The target was the H protein of the glycine cleavage system, from a bacterium of the FCB group; the sequence used may cover just one domain of it. H proteins carry a lipoyl group that shuttles reaction intermediates between the enzymes that break down glycine.

Target sequence: MSSIPENVRYTETHEWVRKDGDRYLVGLTDHAQHEMGEIVMAELPEVGAEATKGDAMGGLEAVKTAEDFFSPLDGEVVAVNEELEANPSLINEEPFEGGWLFAVKASDDSQYDGLLTAEEYKIHIGE

Starting binder, a 90-residue minibinder: SYRYRFEKALRWLLYLIVFIVKNRHAGRVTDEEIAGILFRFLLKTPDDILDDLIYETAKFLRDRGEYGVLKIFLEVAAAAIAEKARRRHQ

The two are predicted to dock like this:
Amino acid sequence: MSSIPENVRYTETHEWVRKDGDRYLVGLTDHAQHEMGEIVMAELPEVGAEATKGDAMGGLEAVKTAEDFFSPLDGEVVAVNEELEANPSLINEEPFEGGWLFAVKASDDSQYDGLLTAEEYKIHIGE
Amino acid sequence: SYRYRFEKALRWLLYLIVFIVKNRHAGRVTDEEIAGILFRFLLKTPDDILDDLIYETAKFLRDRGEYGVLKIFLEVAAAAIAEKARRRHQ
């Protein structure tokens, strides 16, 4: 059973989104990191980059597969998790904590309310 | 800029190479898995920095005596170049 905290919102492409003051943290869900296996590299966006909802922001390389990750919101990237350069396995070990990917300052906060709740995400992944 | 993109790609590839060398020695990844990791990385690498990236990475491996990983890397680099060329003709 995947961990699906209720204090975040979700995308259909397996990102979680947590409100953090005037910005939103984005990471990979527990379900998705289980499916990928051991993450060996994270290609993160640049701070200052434009984020467009649904566009690829970077990529995750695992031993057996690779997947892009996407922005859940329109806005600007204001931070990236620099610990992932040396320790990408944080995505596997602490997907909702130390394993976050990037932070977005949203141009339209209402987009957050349109993201999947934990219950909707459970249905999406068949759990 | 070219220099920024190249140095960033080289740094990430060298982190990946260190992971590969460590885990190959420990028997935790197969040569097929190593080839897959490297192929996916090189295939996504912008064409304009690819040759320099391959050269510097091969030099890094050679200088450190990592000849097994070097052999795999060079074979994969050739395959990635061929695949990129094939995709340009589609």
């Amino acid at each position: 059973m995947s961990s699906i905290p209720e204090n975040v919102r979700y995308t259909e492409t397996h990102e979680w989104v947590r409100k953090d003051g005037d910005r939103y943290l984005v990471g990979l869900t527990d379900h998705a990191q289980h499916e990928m296996g051991e993450i060996v590299m994270a290609e993160l966006p640049e701070v200052g980059a434009e984020a467009t909802k649904g566009d690829a922001m970077g990529g995750l390389e695992a031993v057996k597969t690779a997947e892009d990750f996407f922005s859940p919101l329109d806005g600007e990237v204001v931070a990236v998790n620099e610990e992932l350069e040396a320790n990408p396995s944080l995505i596997n070990e602490e997907p909702f904590e130390g394993g976050w990917l990037f932070a977005v300052k949203a141009s339209d906060d209402s987009q957050y309310d349109g993201l999947l709740t934990a219950e909707e995400y459970k249905i999406h992944i068949g759990e | 800029s070219y220099r920024y993109r190249f140095e960033k790609a080289l740094r990430w590839l060298l982190y990946l190479i260190v992971f590969i060398v460590k885990n190959r020695h420990a028997g935790r990844v197969t040569d097929e898995e190593i080839a897959g990791i490297l192929f996916r990385f090189l295939l996504k690498t912008p064409d304009d920095i690819l040759d320099d990236l391959i050269y510097e990475t091969a030099k890094f491996l050679r200088d450190r005596g990592e000849y097994g990983v070097l052999k795999i890397f060079l074979e994969v680099a050739a395959a990635a170049i061929a695949e990129k060329a094939r995709r340009r003709h589609q």

The site on the target combined strand residues V40 to E43, E61, A62 and A66, loop residues E38, L44 to E46 and V63 to T65, and helical E85 and A86. It thus mixed the hydrophobic side chains of V40, M41 and V63 with many negatively charged glutamates. All structures and binding effects described here were computed, not measured.

The starting binder met this surface with two helices. On helix 1, Y4 and K8 engaged target E46, while R11 and Y15 reached target E85. Binder W12 lay against target M41 and E43, L16 against target V40, and F19 against target E38, V40 and V63. On helix 2, E33 and I37 touched target V63, R40 spanned the target segment from E61 to T65, and F41 rested on target M41. Each mutant was built from and compared with the baseline, meaning the best design up to that point.

The first edit, Y4R, left predicted affinity at about the level of the baseline. The binder's tyrosine, near the start of helix 1, had lain against target E46 and formed a hydrogen bond with it. Arginine could in principle pair with that glutamate, but here it found no stable partner, while binder W12 picked up a contact with target A42. The tyrosine's interaction therefore seemed to contribute little, and the baseline stayed as it was.

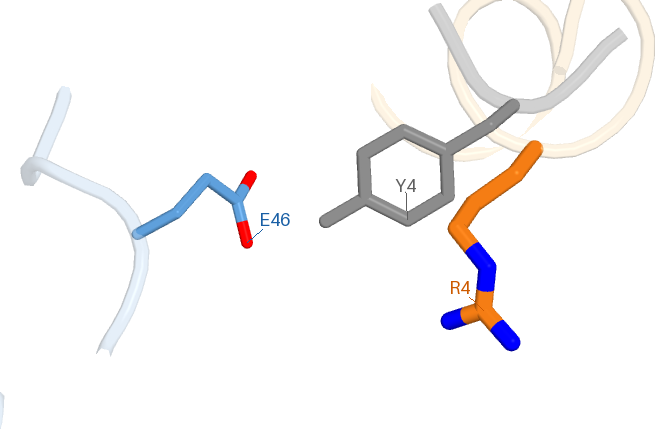
Y4R beside target E46, with the old side chain in gray, the new one in orange and the target in blue. Throughout, dashed lines are the polar contacts of just the one model drawn; the text follows the consensus of the predictions, so the two can differ.

For Y15H, the calculation gave essentially unaltered binding. Tyrosine on binder helix 1 had leaned on target E85, whereas the smaller histidine ring only grazed it. A looser contact there was apparently tolerable, but it offered no advantage, and the edit was not kept.

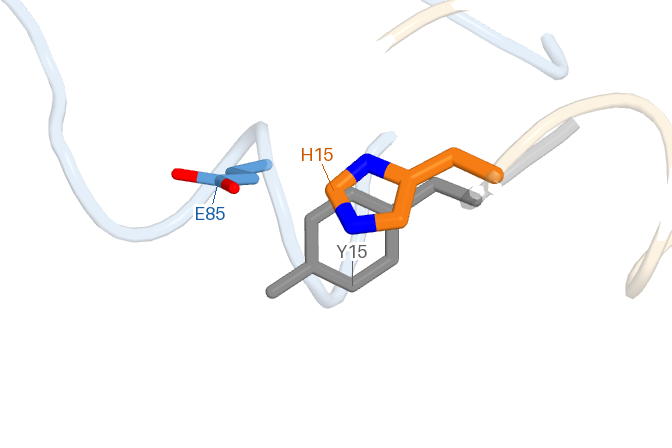
Y15H beside target E85.

For binding to the target, F41Y was predicted to be neutral. This edit added a hydroxyl to a ring on binder helix 2, and the ring sat on target M41 as before. Binder W12 again gained a contact with target A42. The hydroxyl found no hydrogen-bond partner on the target, which may be why it added nothing. Phenylalanine remained.

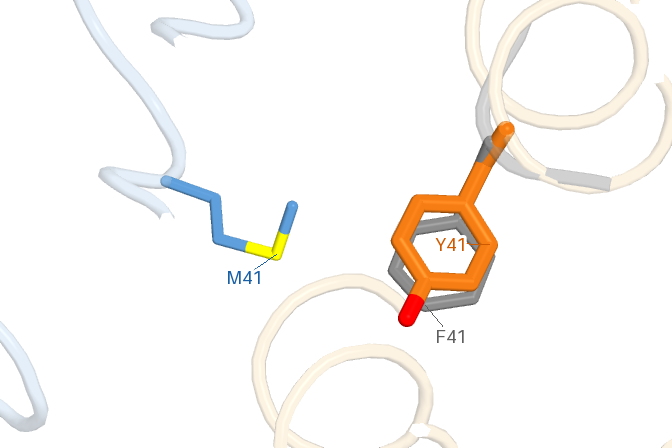
F41Y next to target M41.

Compared with the baseline, the mutant carrying Y4R/R11H/F41M showed no real change in computed affinity. This time binder R4 formed a salt bridge with target E46, but H11 gave up arginine's bridge to target E85 and scarcely reached that residue. The binder's new methionine touched both M41 and E61 of the target. Elsewhere, binder Y15 gained a hydrogen bond to the target E85 backbone, while L16 lost target V40 and F19 lost target E38. Gains and losses may have cancelled, and none of these edits was carried forward.

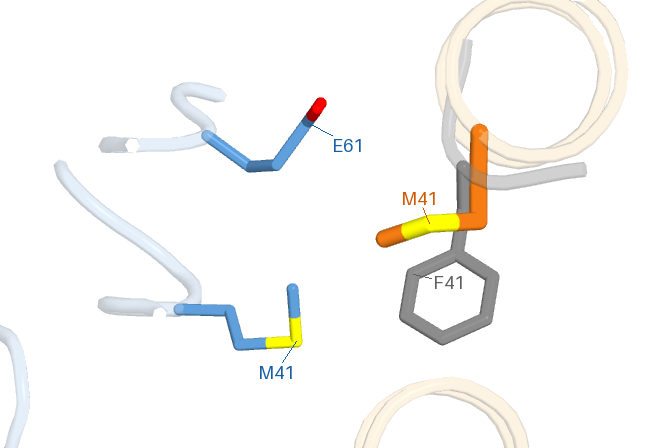
The F41M edit with target M41 and E61.

The Y4Q edit preserved predicted affinity and left the baseline in place. The mutant could not be positioned reliably on the target, so it was unclear whether glutamine inherited the hydrogen bond to target E46. With that doubt, the outcome agreed with Y4R in suggesting that binder position 4 did not need tyrosine.

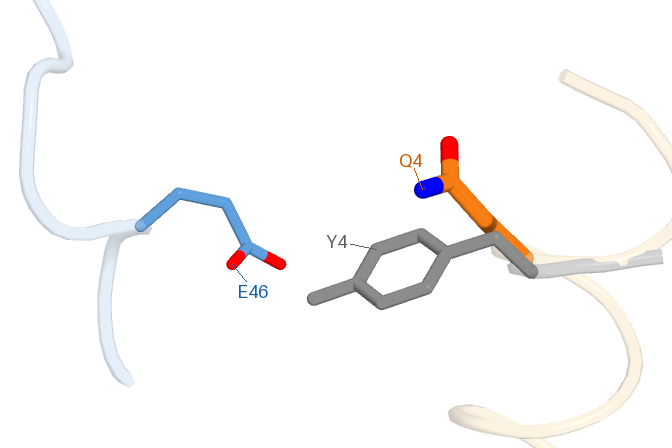
Y4Q near target E46, with the mutant laid onto the baseline's pose.

With W12Y/Y15K/R40Y, predicted affinity fell below the baseline, and the edits were dropped. They replaced the binder's tryptophan on target M41 and E43, its tyrosine on target E85, and its arginine on helix 2. That arginine had formed a salt bridge with target E61, hydrogen bonded to the backbone of A62 and V63, and lain along T65. Losing it was a plausible cost, but the mutant's binding mode was uncertain, and the blame could not be divided among the edits.

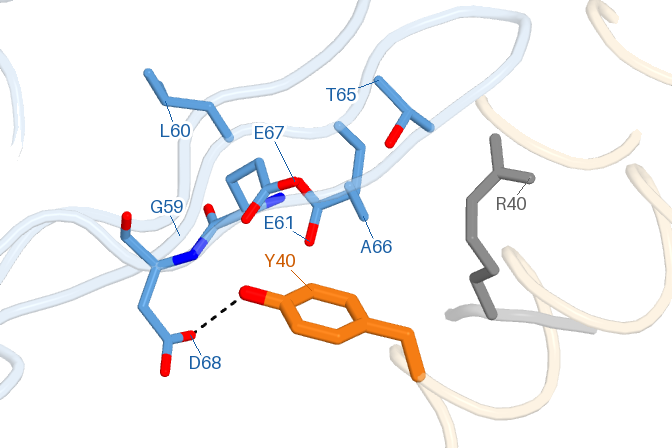
R40Y among target G59, L60, E61 and T65 to D68.

Weaker binding was computed for I37M/R40V/K44R, a set confined to binder helix 2. I37 had touched target V63, while K44 had no lasting partner. Valine at binder position 40 had neither the charge nor the reach of arginine, and any help from the new arginine one turn away was evidently insufficient. No dependable pose emerged to test that reading, and the starting design remained the baseline.

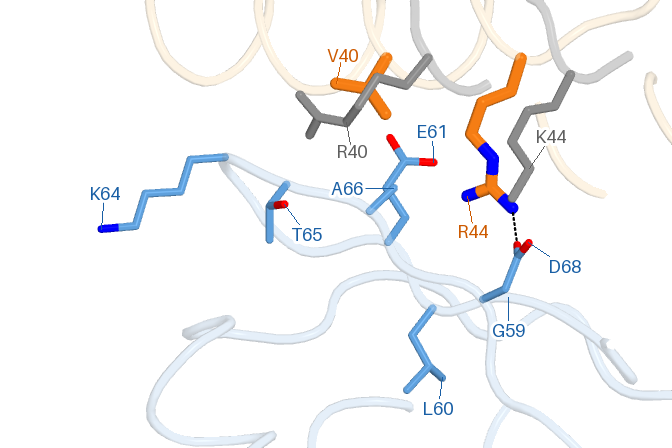
R40V and K44R with target residues including E61, K64, T65 and D68.

F19W was beneficial for modelled binding and became part of the baseline. Phenylalanine on binder helix 1 had contacted target E38, V40 and V63. Tryptophan kept the valines but not E38, and binder W12 gained target A42. The contacts alone did not explain the improvement, though a broader ring might cover those hydrophobic valines more completely.

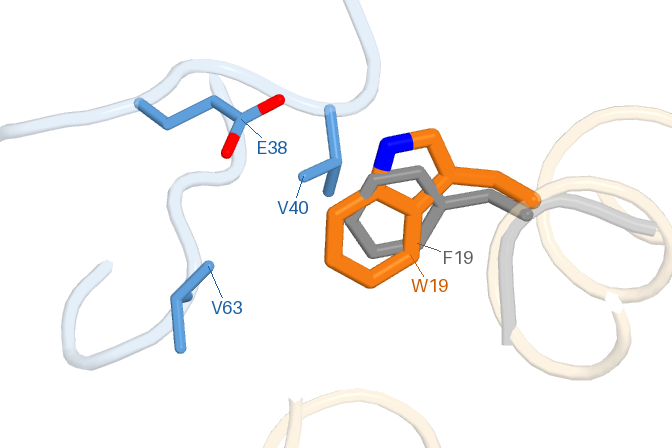
F19W against target E38, V40 and V63.

Relative to this new baseline, the W19M mutant showed a large loss of predicted affinity. A flexible, narrow methionine replaced the rigid ring lying over target V40 and V63, and the complex could no longer be modelled with confidence. Taken together, the residues tried at this position suggested that the patch favored a wide aromatic face. W19 was retained.

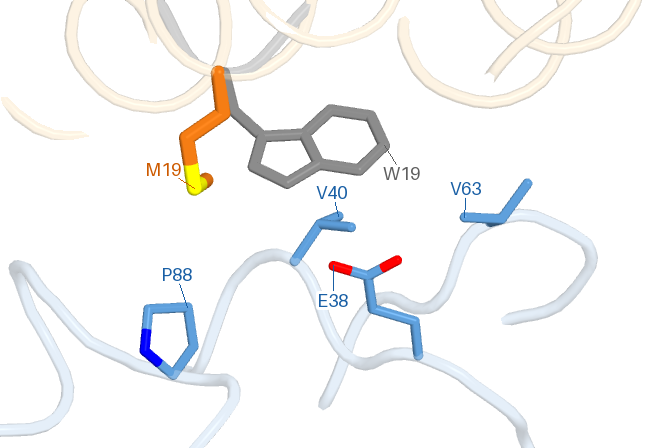
W19M laid onto the baseline's pose, near target E38, V40, V63 and P88.

The W12L edit greatly boosted predicted affinity and was carried forward alongside F19W. Tryptophan at binder position 12 had spread over target M41, A42 and E43. Leucine kept target M41 and reached E85 instead of the other two. Farther along helix 1, binder W19 now lay against target E38 and hydrogen bonded to it. One interpretation is that the smaller hydrophobic side chain let the whole helix settle more favorably, a reminder to inspect contacts beyond the edited residue.

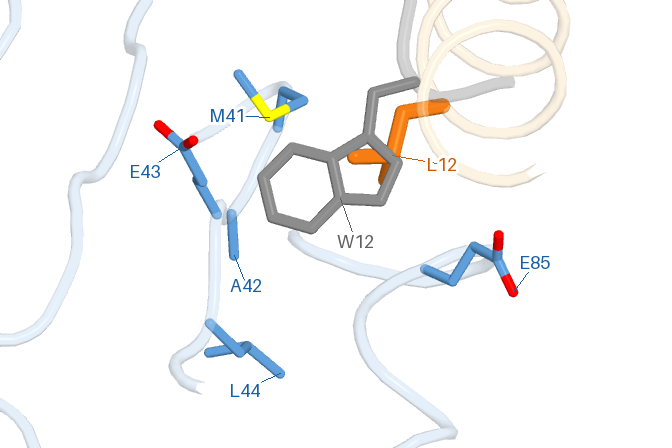
W12L with target M41, A42, E43, L44 and E85.

After R11H, computed affinity was diminished versus the baseline, so arginine stayed. Histidine still touched target E85 and hydrogen bonded to it, but this mostly uncharged residue did not replace the salt bridge. Binder I37 gained target E61, yet L12 lost target E85, W19 lost its hydrogen bond to target E38, and K44 lost a salt bridge it had by then formed with target E43. R11 may have helped to hold this arrangement. The same edit had appeared in a neutral triple mutant, where its companions or the older background could have hidden a cost.

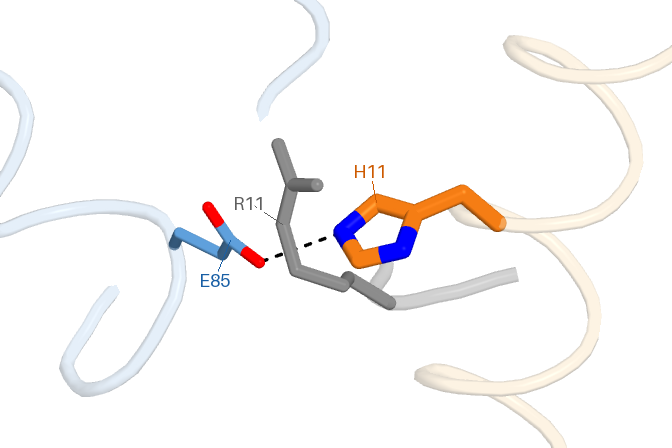
R11H beside target E85.

The calculation for R40I gave far weaker binding, and the edit was rejected. Here the arginine on binder helix 2 was changed alone. Isoleucine's side chain could neither pair with target E61 nor donate hydrogen bonds to the target backbone at A62 and V63. Although the mutant had no trustworthy pose, the loss of those polar interactions was the likeliest explanation.

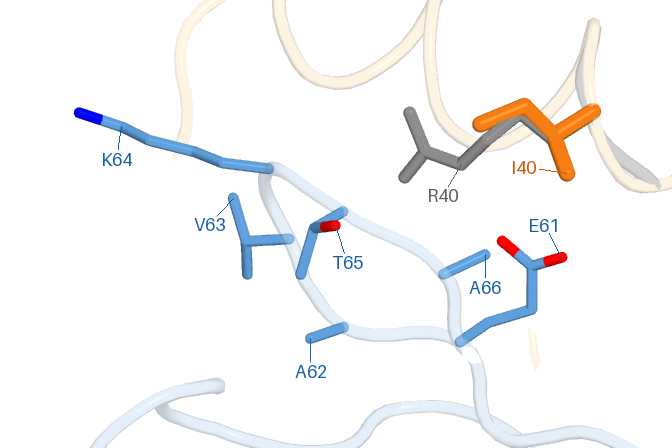
R40I laid onto the baseline's pose, alongside target E61 to A66.

For binding, I37Y/R40L/K44Y was predicted to be highly detrimental and was not kept. It put a bulky ring where binder I37 had met target V63, and removed the positive charges that had paired with target E61 and E43. Its placement on the target was unresolved. In light of R40I, the missing arginine might have been enough to cause the drop, so little could be concluded about either tyrosine.

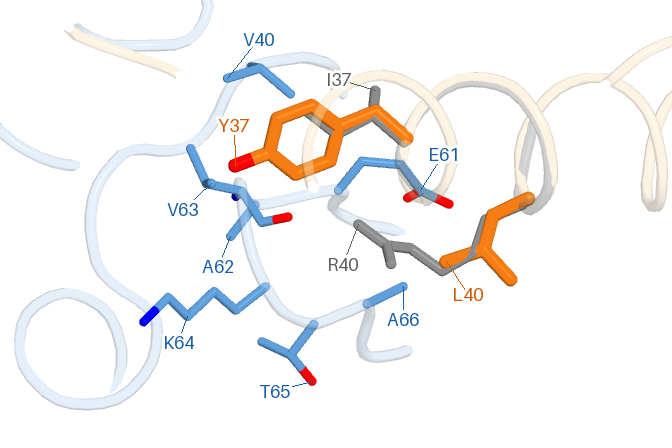
R40L and I37Y laid onto the baseline's pose, with target V40 and E61 to A66.

Against the baseline, the binder carrying R24Y showed no appreciable change in expected affinity. Neither arginine nor tyrosine at this helix 1 position made a persistent contact with the target, which probably explained the indifference. Binder L12 lost its contact with target E85 at no evident cost. The baseline kept R24.

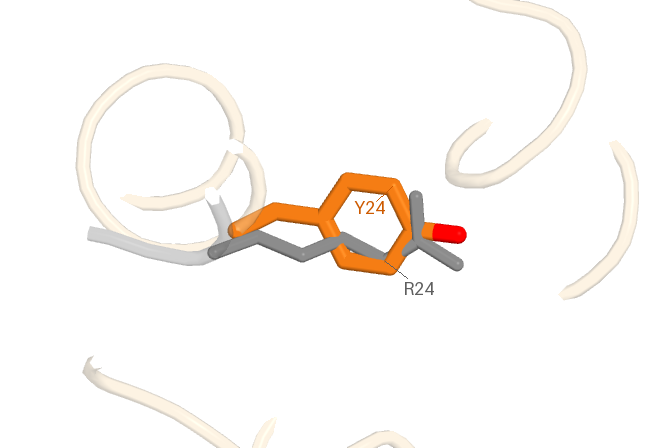
R24Y, with no target residue close enough to be drawn.

The Y4H/F6L/F41V edits sharply raised predicted affinity, and all three entered the baseline. Binder H4 only brushed target E46, giving up tyrosine's hydrogen bond, and position 6 had no stable target contact before or after. On helix 2, V41 touched target E61 as well as M41. Binder I37 also gained target V40, and R40 gained a hydrogen bond to the target T65 backbone. The compact valine may have let helix 2 sit closer, but no mutant isolated it, so the credit belonged to the set.

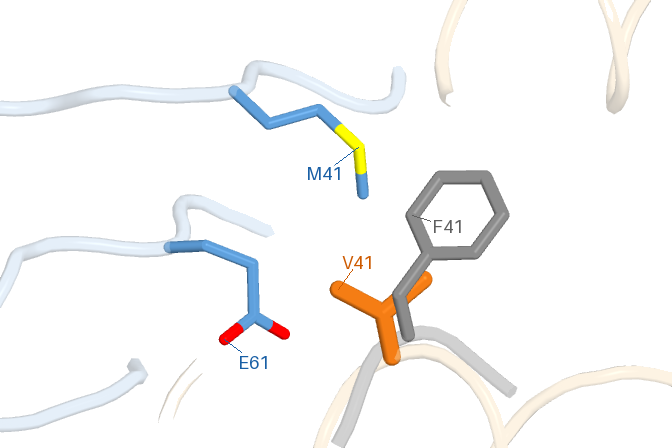
F41V against target M41 and E61.

Y15V left predicted affinity lower than the baseline's and was discarded. Binder Y15 by now covered both E85 and A86 of the target. The shorter valine reached only A86, and binder I37 lost target V40. Since histidine had been tolerated here in the starting design, the position may have suited a ring better than a short, branched side chain, which is also less favorable in a helix.

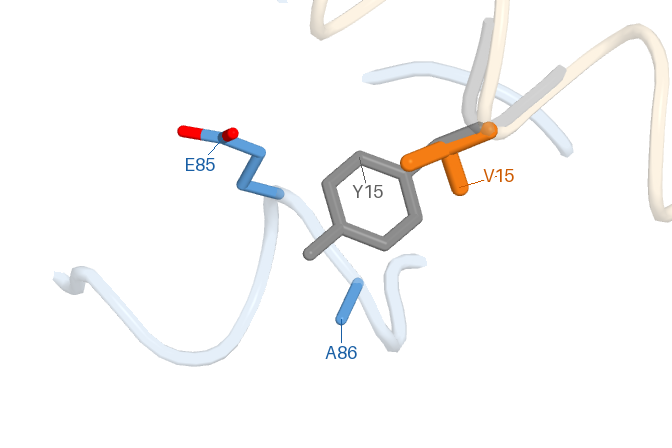
Y15V next to target E85 and A86.

Much weaker binding was computed for R40S, and arginine again stayed. In the baseline, binder R40 paired with target E61, lay along T65 and hydrogen bonded to the backbone of A62 and T65. Serine is polar but short and uncharged, and presumably could not span that segment. The mutant's own contacts could not be established.

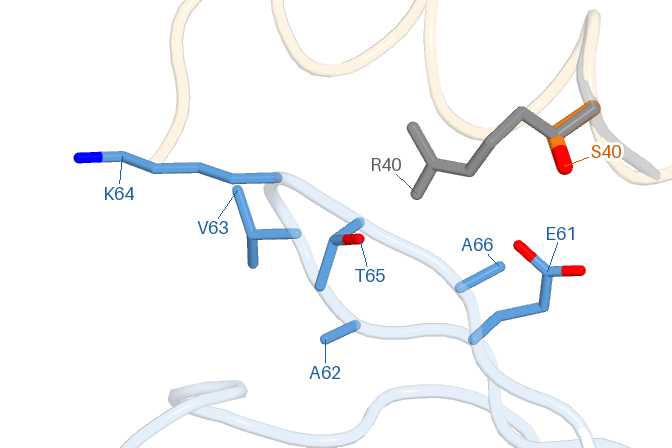
R40S laid onto the baseline's pose, alongside target E61 to A66.

The best design overall carried Y4H/F6L/W12L/F19W/F41V. It was predicted to bind far better than the start, and its interface was modelled with confidence.

Final sequence: SYRHRLEKALRLLLYLIVWIVKNRHAGRVTDEEIAGILFRVLLKTPDDILDDLIYETAKFLRDRGEYGVLKIFLEVAAAAIAEKARRRHQ

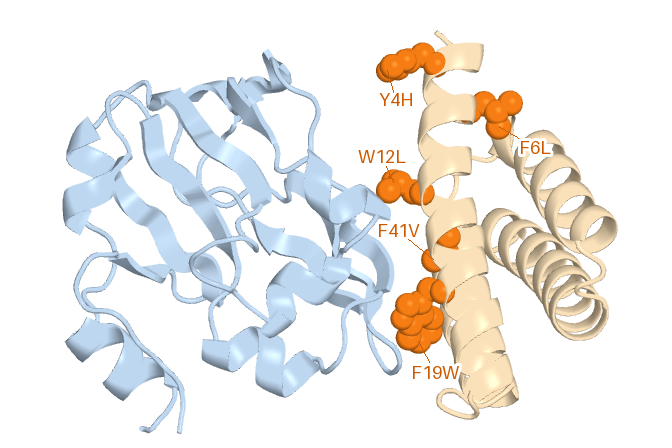
The final complex, with the target in pale blue, the binder in pale orange and side chains that differ from the start as orange spheres.

Overall, the predictions favored a binder that covered the target's hydrophobic residues and met the surrounding glutamates with positive charges. The clearest requirement was arginine at binder position 40, engaging target E61 and the neighboring backbone; every mutant without it fared worse. Arginine was also preferred at position 11, opposite target E85. Binder K8 paired with target E46 and K44 with target E43 and E61, although neither lysine was tested alone.

For packing, the predictions favored tryptophan at binder position 19, over target E38, V40 and V63, and a ring such as tyrosine at 15, over target E85 and A86. Binder L16, E33 and I37 completed the cover of the target valines. Smaller hydrophobic residues did well elsewhere: leucine at binder position 12 and, as part of a combined change, valine at 41. Positions 4 and 24 appeared permissive. The changes to avoid were trading the ring at 19 for methionine or the ring at 15 for valine, and giving up the arginine at 11 or, above all, at 40.